The target is an Hpt domain-containing protein from Hyphomicrobiales.

Target sequence: MAEDAAVLNEAHLDRQTMHNEALKVEILSLFVTEADRLLNQVKEAKTSSARGERVHALKGLARNVGAERLALAAARTEERLKAEGCDLAPLEAAVQEVVRYLART

Starting binder sequence: MEAIISALEQLLRMPDEDGEADDEAVMNLIWFLIFLTDDNEELSEKFKEVIKTSDDPKEAALRLYQIFSQ

Folding the sequences together gives this model.
């Protein structure tokens, strides 16, 4: 189930943007900008609670656009913040993965 | 913020074309845009009020556009 996650669920995104390519471009631009902002806020958070809030926001953002692998990485990070010390490397790698995916022509 | 305004303009343009804008898709995009304002409580609350007081997703999109265009 989780192993089937896509870097970006293109069918979901196309439906959400009503197959309007210009709208899709705008939504993806907003996504990339906001994902970067949230990741930086996660790294800079001063408390575990604040960090958790930012990770949760990043999970929601990822689910909205169909970045399924990023959403899973965020969910795993969210759980680890509750149980153990924070390891942000998997989350950062997942953000970079979808950004690289989107940068391909 | 230019990208949000541009997205709303594209969304508003769609109701006037052949083929019907999907009300569900329009509402989902509106919630996405509201999500992006989560760091600005005043703006976020204005957007949520728009959703509560609008019966039509296209009307809601127009009201959001007007708020951003001020």
């Amino acid at each position: 189930m989780a192993e089937d996650a896509a870097v970006l669920n293109e069918a979901h995104l196309d439906r959400q943007t009503m197959h309007n390519e210009a709208l899709k471009v705008e939504i993806l631009s907003l996504f990339v900008t906001e994902a970067d902002r949230l990741l930086n806020q996660v790294k800079e958070a001063k408390t575990s609670s604040a960090r958790g809030e930012r990770v949760h926001a990043l999970k929601g953002l990822a689910r909205n656009v169909g970045a399924e692998r990023l959403a899973l990485a965020a969910a795993r990070t969210e759980e680890r913040l509750k149980a153990e010390g924070c390891d942000l490397a998997p989350l950062e790698a997942a953000v970079q993965e979808v950004v690289r995916y989107l940068a391909r022509t | 913020m230019e990208a949000i305004i541009s997205a709303l303009e594209q969304l508003l343009r769609m109701p006037d074309e052949d083929g019907e804008a999907d009300d569900e898709a329009v509402m989902n995009l509106i919630w996405f845009l509201i999500f992006l304002t989560d760091d600005n409580e005043e703006l976020s609350e204005k957007f949520k009020e728009v959703i509560k007081t609008s019966d039509d997703p296209k009307e809601a999109a127009l009201r959001l556009y007007q708020i951003f265009s001020q």

Every structure here, and every verdict on whether a mutation helps, harms or preserves binding, is computed rather than measured.

## Variant 1: A25F and F32E

Making A25F and F32E in the binder's second helix gives a poorer predicted binder than the starting design. Originally, A25 rests on target M18, and F32 sits among target I27, L30, L61, N64 and V65. The variant cannot be placed reliably. A carboxylate in that largely hydrophobic patch is a likely cause, although the added bulk at position 25 may contribute.

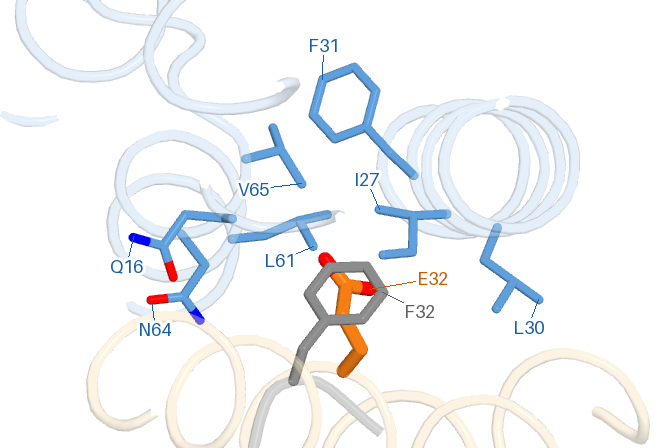
F32E, with the old side chain in gray, the new one in orange and target residues, including I27, L30, L61 and V65, in blue. Only one of the repeated predictions is pictured each time, with dashes for its possible hydrogen bonds; the discussion ignores those that don't recur across predictions.

## Variant 2: A7I and L36A

Together, A7I and L36A are predicted to strengthen binding, and this becomes the best design so far. In the first helix, A7 only grazes target L23 and E26, whereas isoleucine reaches target E26, I27 and L30, plausibly filling a gap. The smaller A36 keeps leucine's contacts with target L30 and E34, and its backbone hydrogen-bonds to target R37. Binder N28 also gains contacts with target Q16 and N64. Either mutation could be responsible.

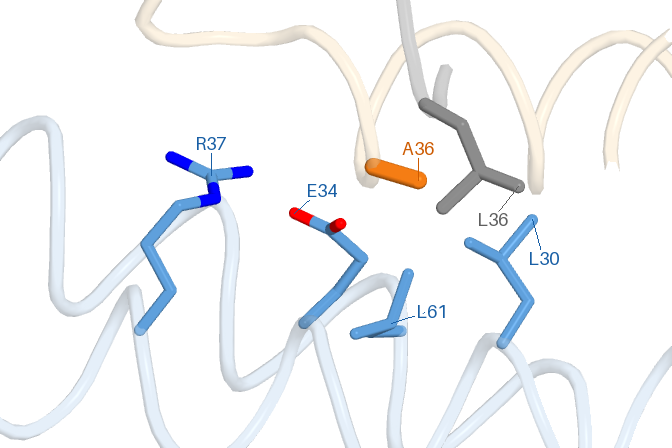
L36A beside target L30, E34, R37 and L61.

## Variant 3: T37E

T37E leaves predicted affinity about the same and is not kept. Neither threonine nor glutamate makes a lasting target contact from this spot at the end of the second helix, which probably explains why the added charge matters so little.

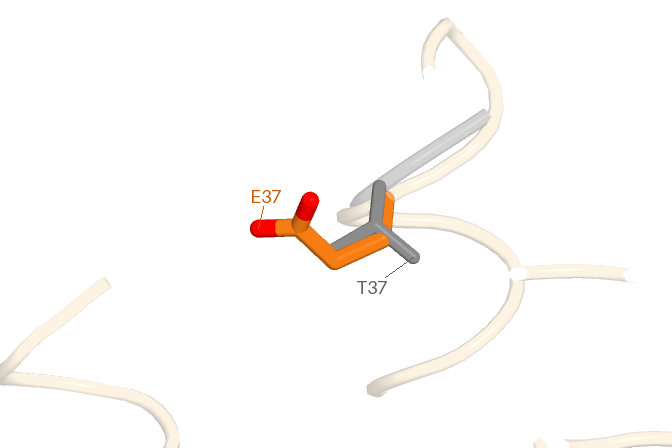
T37E, with no target residue near enough to be drawn.

## Variant 4: L11I and L33Y

With L11I and L33Y, the design is expected to be a much weaker binder, and both are discarded. Binder L11 lies against target L23, while L33 only brushes target L30. The variant has no dependable bound structure. Branching nearer the backbone at 11 or a large ring at 33 might disturb packing, but the contacts cannot settle this.

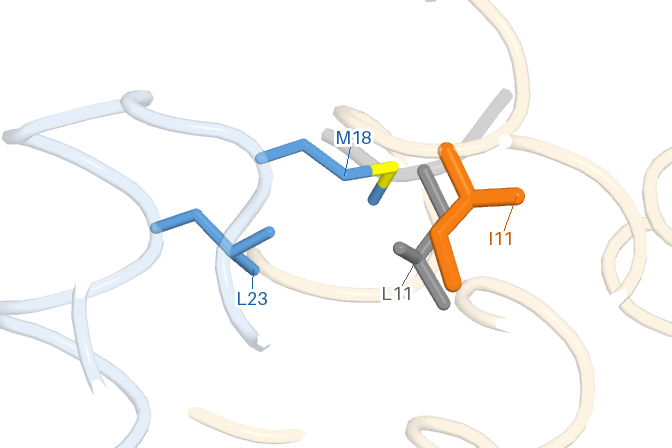
L11I, overlaid on the earlier design's pose, near target M18 and L23.

## Variant 5: A36S and D38S

The pair A36S and D38S makes little difference to predicted binding and is set aside. S36 retains the contact with target E34 and the backbone hydrogen bond to target R37, but loses target L30. In the following loop, S38 gives up aspartate's salt bridge to target R54, suggesting that this charge pair is dispensable.

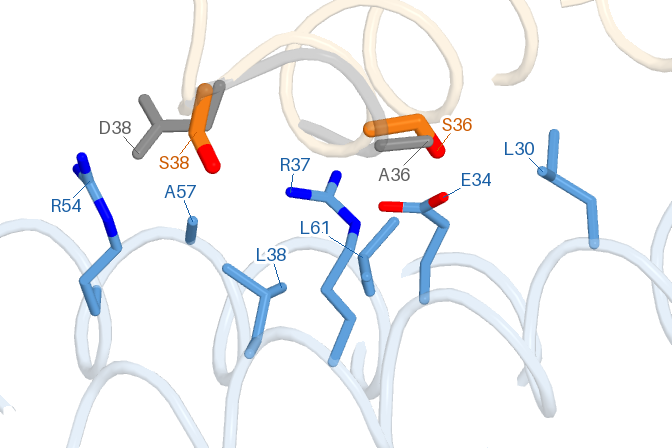
A36S and D38S with target L30, E34, R37, R54 and A57.

## Variant 6: A3T and F32V

Predicted affinity is essentially unchanged by A3T and F32V, so neither is adopted here. Binder F32 spans target I27, L30, F31, L61, N64 and V65, of which valine reaches only N64. Meanwhile, binder T3 and I4 settle against target L30. Their packing may offset the loss, or the ring may matter less than its broad footprint suggests.

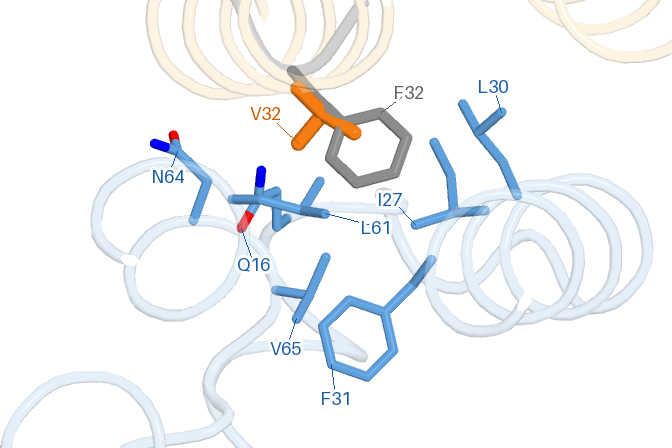
F32V facing target I27, L30, F31, L61, N64 and V65.

## Variant 7: L29A and F35Y

Combining L29A with F35Y is predicted to weaken binding, and the pair is dropped. In the best design so far, L29 touches target I27, and F35 lies across target A57, G60 and L61. The variant's placement is uncertain. Alanine may leave a hydrophobic gap, and tyrosine's hydroxyl may lack room or a partner, but the effects cannot be separated.

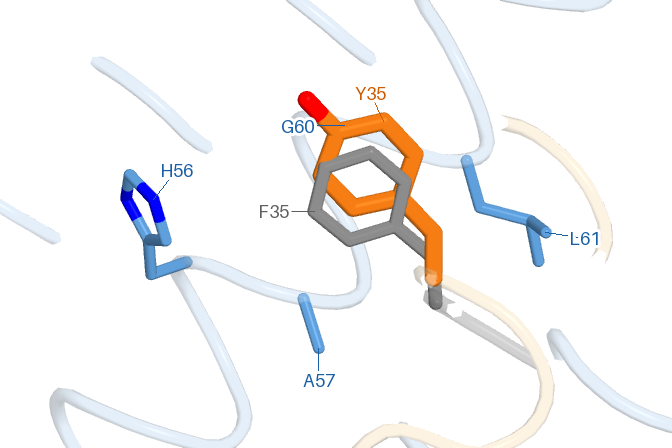
F35Y next to target H56, A57, G60 and L61.

## Variant 8: I7H

On its own, I7H makes a far poorer predicted binder, so isoleucine stays. I7 nestles against target E26, I27 and L30, while histidine yields no convincing complex. A polar, flat imidazole is presumably a bad match for the aliphatic surface of target I27 and L30, where even the small starting alanine is tolerated.

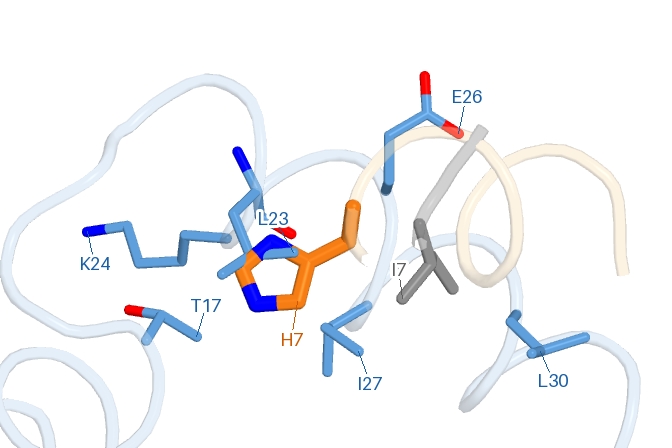
I7H, superposed on the earlier design's pose, with target L23, E26, I27 and L30.

## Variant 9: A3T and D39S

Predicted affinity is higher with A3T and D39S, and both are carried forward. T3, like alanine, only skims target E26 and L30. Binder D39 has a salt bridge to target R37 and a hydrogen bond to target Q41, and serine keeps neither. Binder N28 also loses its packing against target Q16. The contacts do not explain this gain.

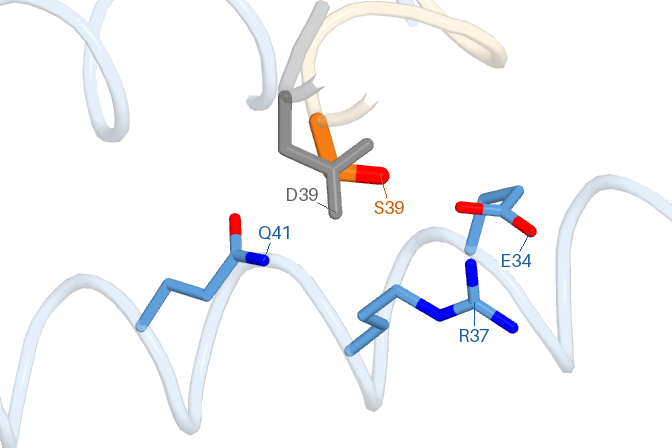
D39S near target E34, R37 and Q41.

## Variant 10: Q10I

The single mutation Q10I produces a better predicted binder, which becomes the best design so far. Both side chains lie against target A22 and L23, but isoleucine gives up glutamine's hydrogen bond to the L23 backbone. Covering these nonpolar residues with a nonpolar side chain seems worth more than that bond. Among the accompanying shifts, binder M14 meets target N20, and the backbone of binder A25 hydrogen-bonds to target Q16.

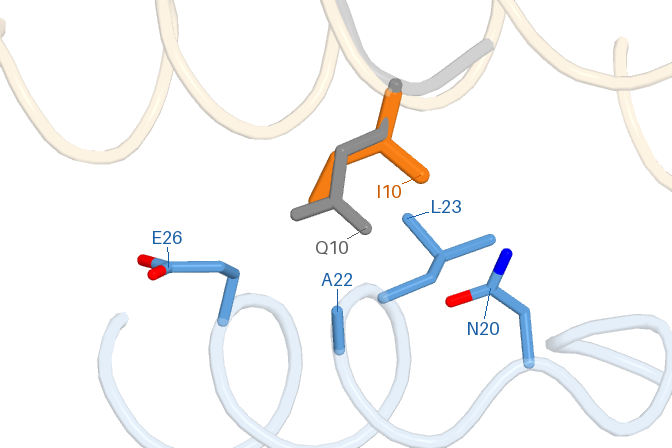
Q10I alongside target N20, A22, L23 and E26.

## Variant 11: A25H and F32E

Introducing A25H and F32E lowers predicted affinity sharply, and neither is retained. Beforehand, A25 contacts target Q16 and M18, and F32 covers the patch around target I27, F31 and L61. Afterward, no reliable binding arrangement emerges. The resemblance to variant 1 points to the cost of burying glutamate, though both variants also put a ring at position 25.

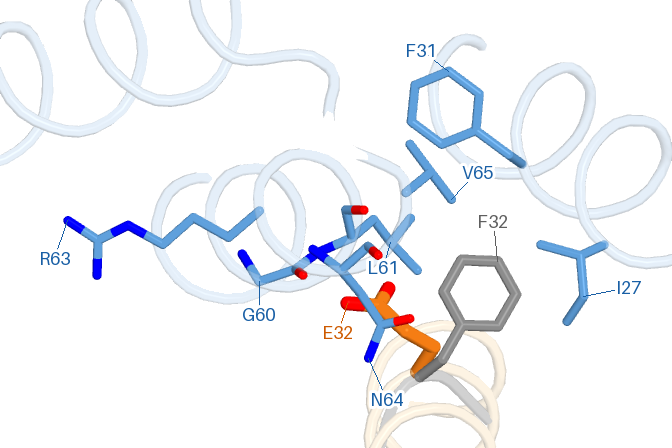
F32E, laid onto the earlier design's pose, among target I27, F31, L61, N64 and V65.

## Variant 12: S6N and L43I

The variant carrying S6N and L43I is expected to be a stronger binder, and both mutations stay. N6 leans on target E26 as serine does, and position 43, in the third helix, has no persistent target contact with either side chain. Binder A36 regains target E34, while binder I4 loses target L30. A subtle repacking is possible, but these contacts offer no clear cause.

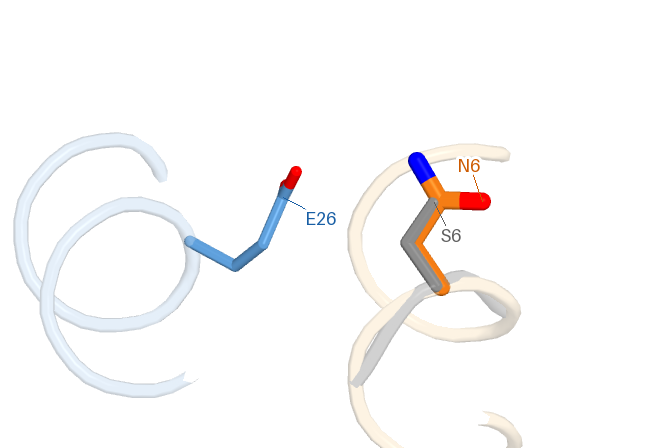
S6N beside target E26.

## Variant 13: F35V and D38H

F35V with D38H is predicted to weaken binding greatly, and the pair is rejected. Valine still touches target A57 and L61 but no longer reaches G60. Glycine leaves a shallow spot on a helix that a phenyl ring can cover well. H38 remains against target A57 without the salt bridge to R54. Since variant 5 tolerates losing that bridge, the missing phenyl ring or the histidine itself is the likelier problem.

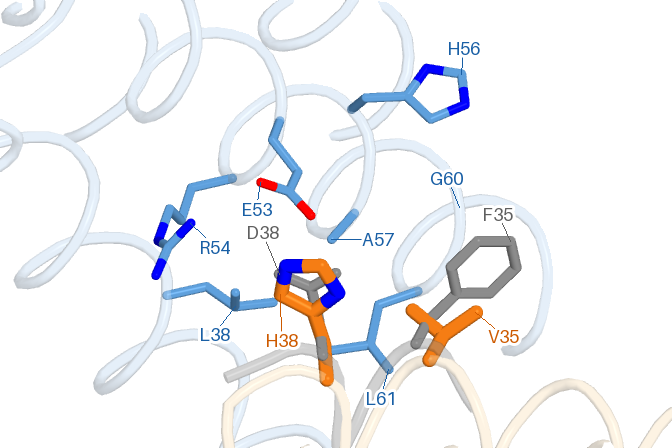
F35V and D38H with target R54, H56, A57, G60 and L61.

## Variant 14: I10K and F35D

Predicted affinity is lower after I10K and F35D, so the best design so far stands. K10 keeps target A22 and L23 and adds a salt bridge to target E26, while D35 still meets target A57, G60 and L61. Both mutations, however, hold a charge against nonpolar surface. The cost of stripping water from those charges probably outweighs the new bridge.

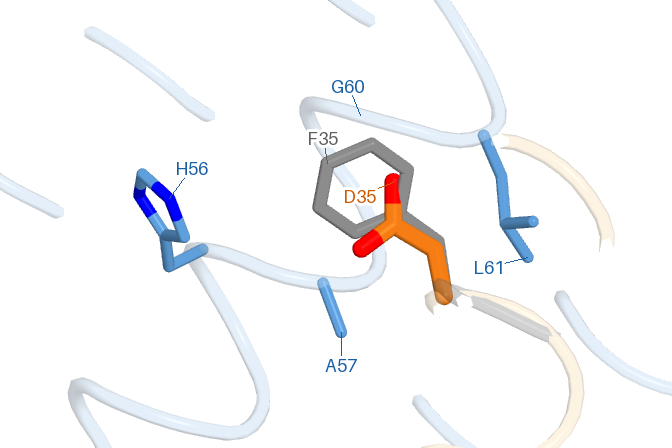
F35D against target H56, A57, G60 and L61.

## Variant 15: A25E and D38S

A25E and D38S give a better predicted binder and are both adopted. In the preceding design, A25 contacts only target M18. Glutamate also lies along target Q16 and restores the backbone hydrogen bond to it. Further hydrogen bonds link binder N28 to target Q16 and binder S39 to target Q41, while S38 loses the bridge to target R54. D38S brings no gain in variant 5, which hints that E25 drives this one, though neither is tested alone.

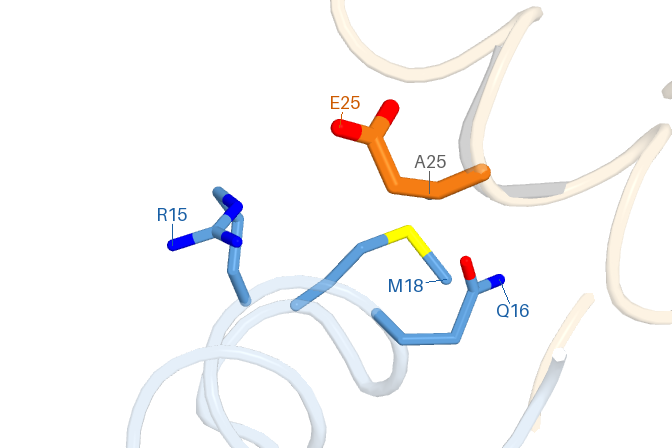
A25E near target R15, Q16 and M18.

## Variant 16: D22N and L29K

With D22N and L29K, predicted affinity is much lower, and both are left behind. Binder L29 lies against target Q16, L23 and I27. Lysine adds hydrogen bonds to Q16 but loses L23, and binder positions 22 and 26 both lose hold of target M18. The new polar bonds apparently cannot repay the lost packing and a charge beside target I27, although D22N may share the blame.

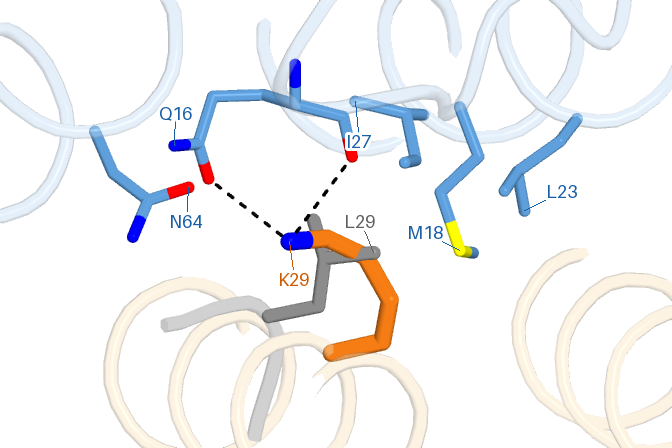
L29K among target Q16, M18, L23, I27 and N64.

## Variant 17: L33I and S39D

L33I and the reversion S39D leave predicted binding roughly level and are not taken up. Position 33 stays at the fringe of target L30. D39 recovers the salt bridge to target R37 and, like serine, hydrogen-bonds to target Q41. Again a charge pair from this loop seems to add little, perhaps because water competes for it.

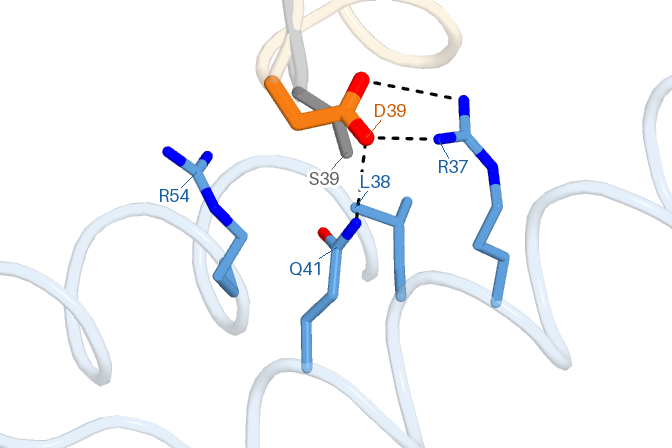
S39D with target R37, L38, Q41 and R54.

## Variant 18: I10V and S38A

The design with I10V and S38A is expected to be a far weaker binder and is not kept. Valine holds on to target L23 but falls short of A22, while A38, like serine, hardly meets the target. Although some contacts appear elsewhere, binder L11 loses target L23, binder D22 loses target M18, and binder E25 loses its backbone bond to target Q16. The shorter side chain at 10 may unsettle this end of the interface, but an effect of A38 on the loop cannot be excluded.

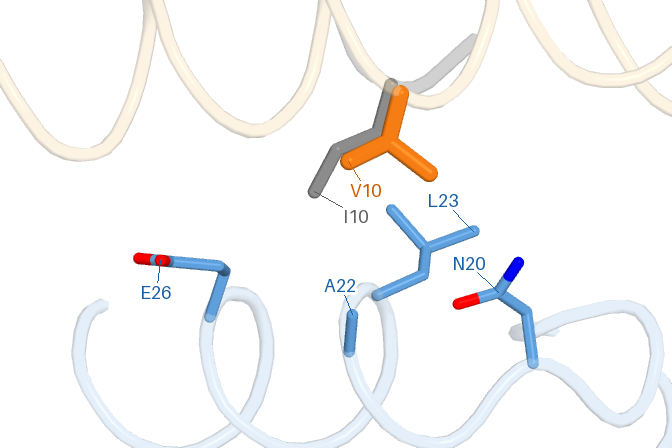
I10V beside target N20, A22, L23 and E26.

## The final design

The best design overall is variant 15, a far better predicted binder than the start, with a confidently modelled interface. It carries A3T, S6N, A7I, Q10I, A25E, L36A, D38S, D39S and L43I.

Final binder sequence: METIINILEILLRMPDEDGEADDEEVMNLIWFLIFATSSNEEISEKFKEVIKTSDDPKEAALRLYQIFSQ

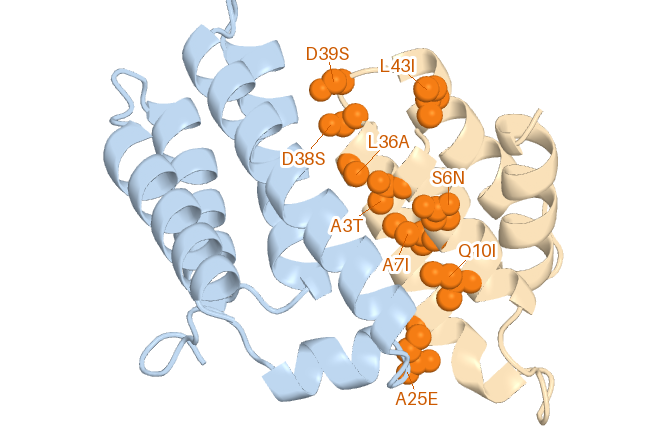
The whole final complex, with the target pale blue, the binder pale orange and the side chains that differ from the start as orange spheres.

## What this target wants

The predictions favor a hydrophobic face built from the binder's first and second helices. On the first, they favor isoleucine at 7, against target E26 and I27, and at 10, against target A22 and L23, and single mutations support both choices. On the second, the evidence comes from paired mutations. It favors leucine at 29 against target L23 and I27, phenylalanine at 35 over target A57, G60 and L61, and a nonpolar residue at 32, where phenylalanine covers the most surface but valine is tolerated alongside A3T. Alanine suffices at 36.

Around this core, the predictions favor glutamate at 25 beside target Q16 and M18, with binder N28 supplying hydrogen bonds, and serines at 38 and 39, where salt bridges to target R54 and R37 appear unnecessary. They disfavor histidine at 7 and, with the caution due to paired mutations, charges at 10, 29, 32 or 35, shorter side chains at 10, 29 or 35, and rings at 25. In these models, a new hydrogen bond or salt bridge does not make up for putting a charge on the hydrophobic face.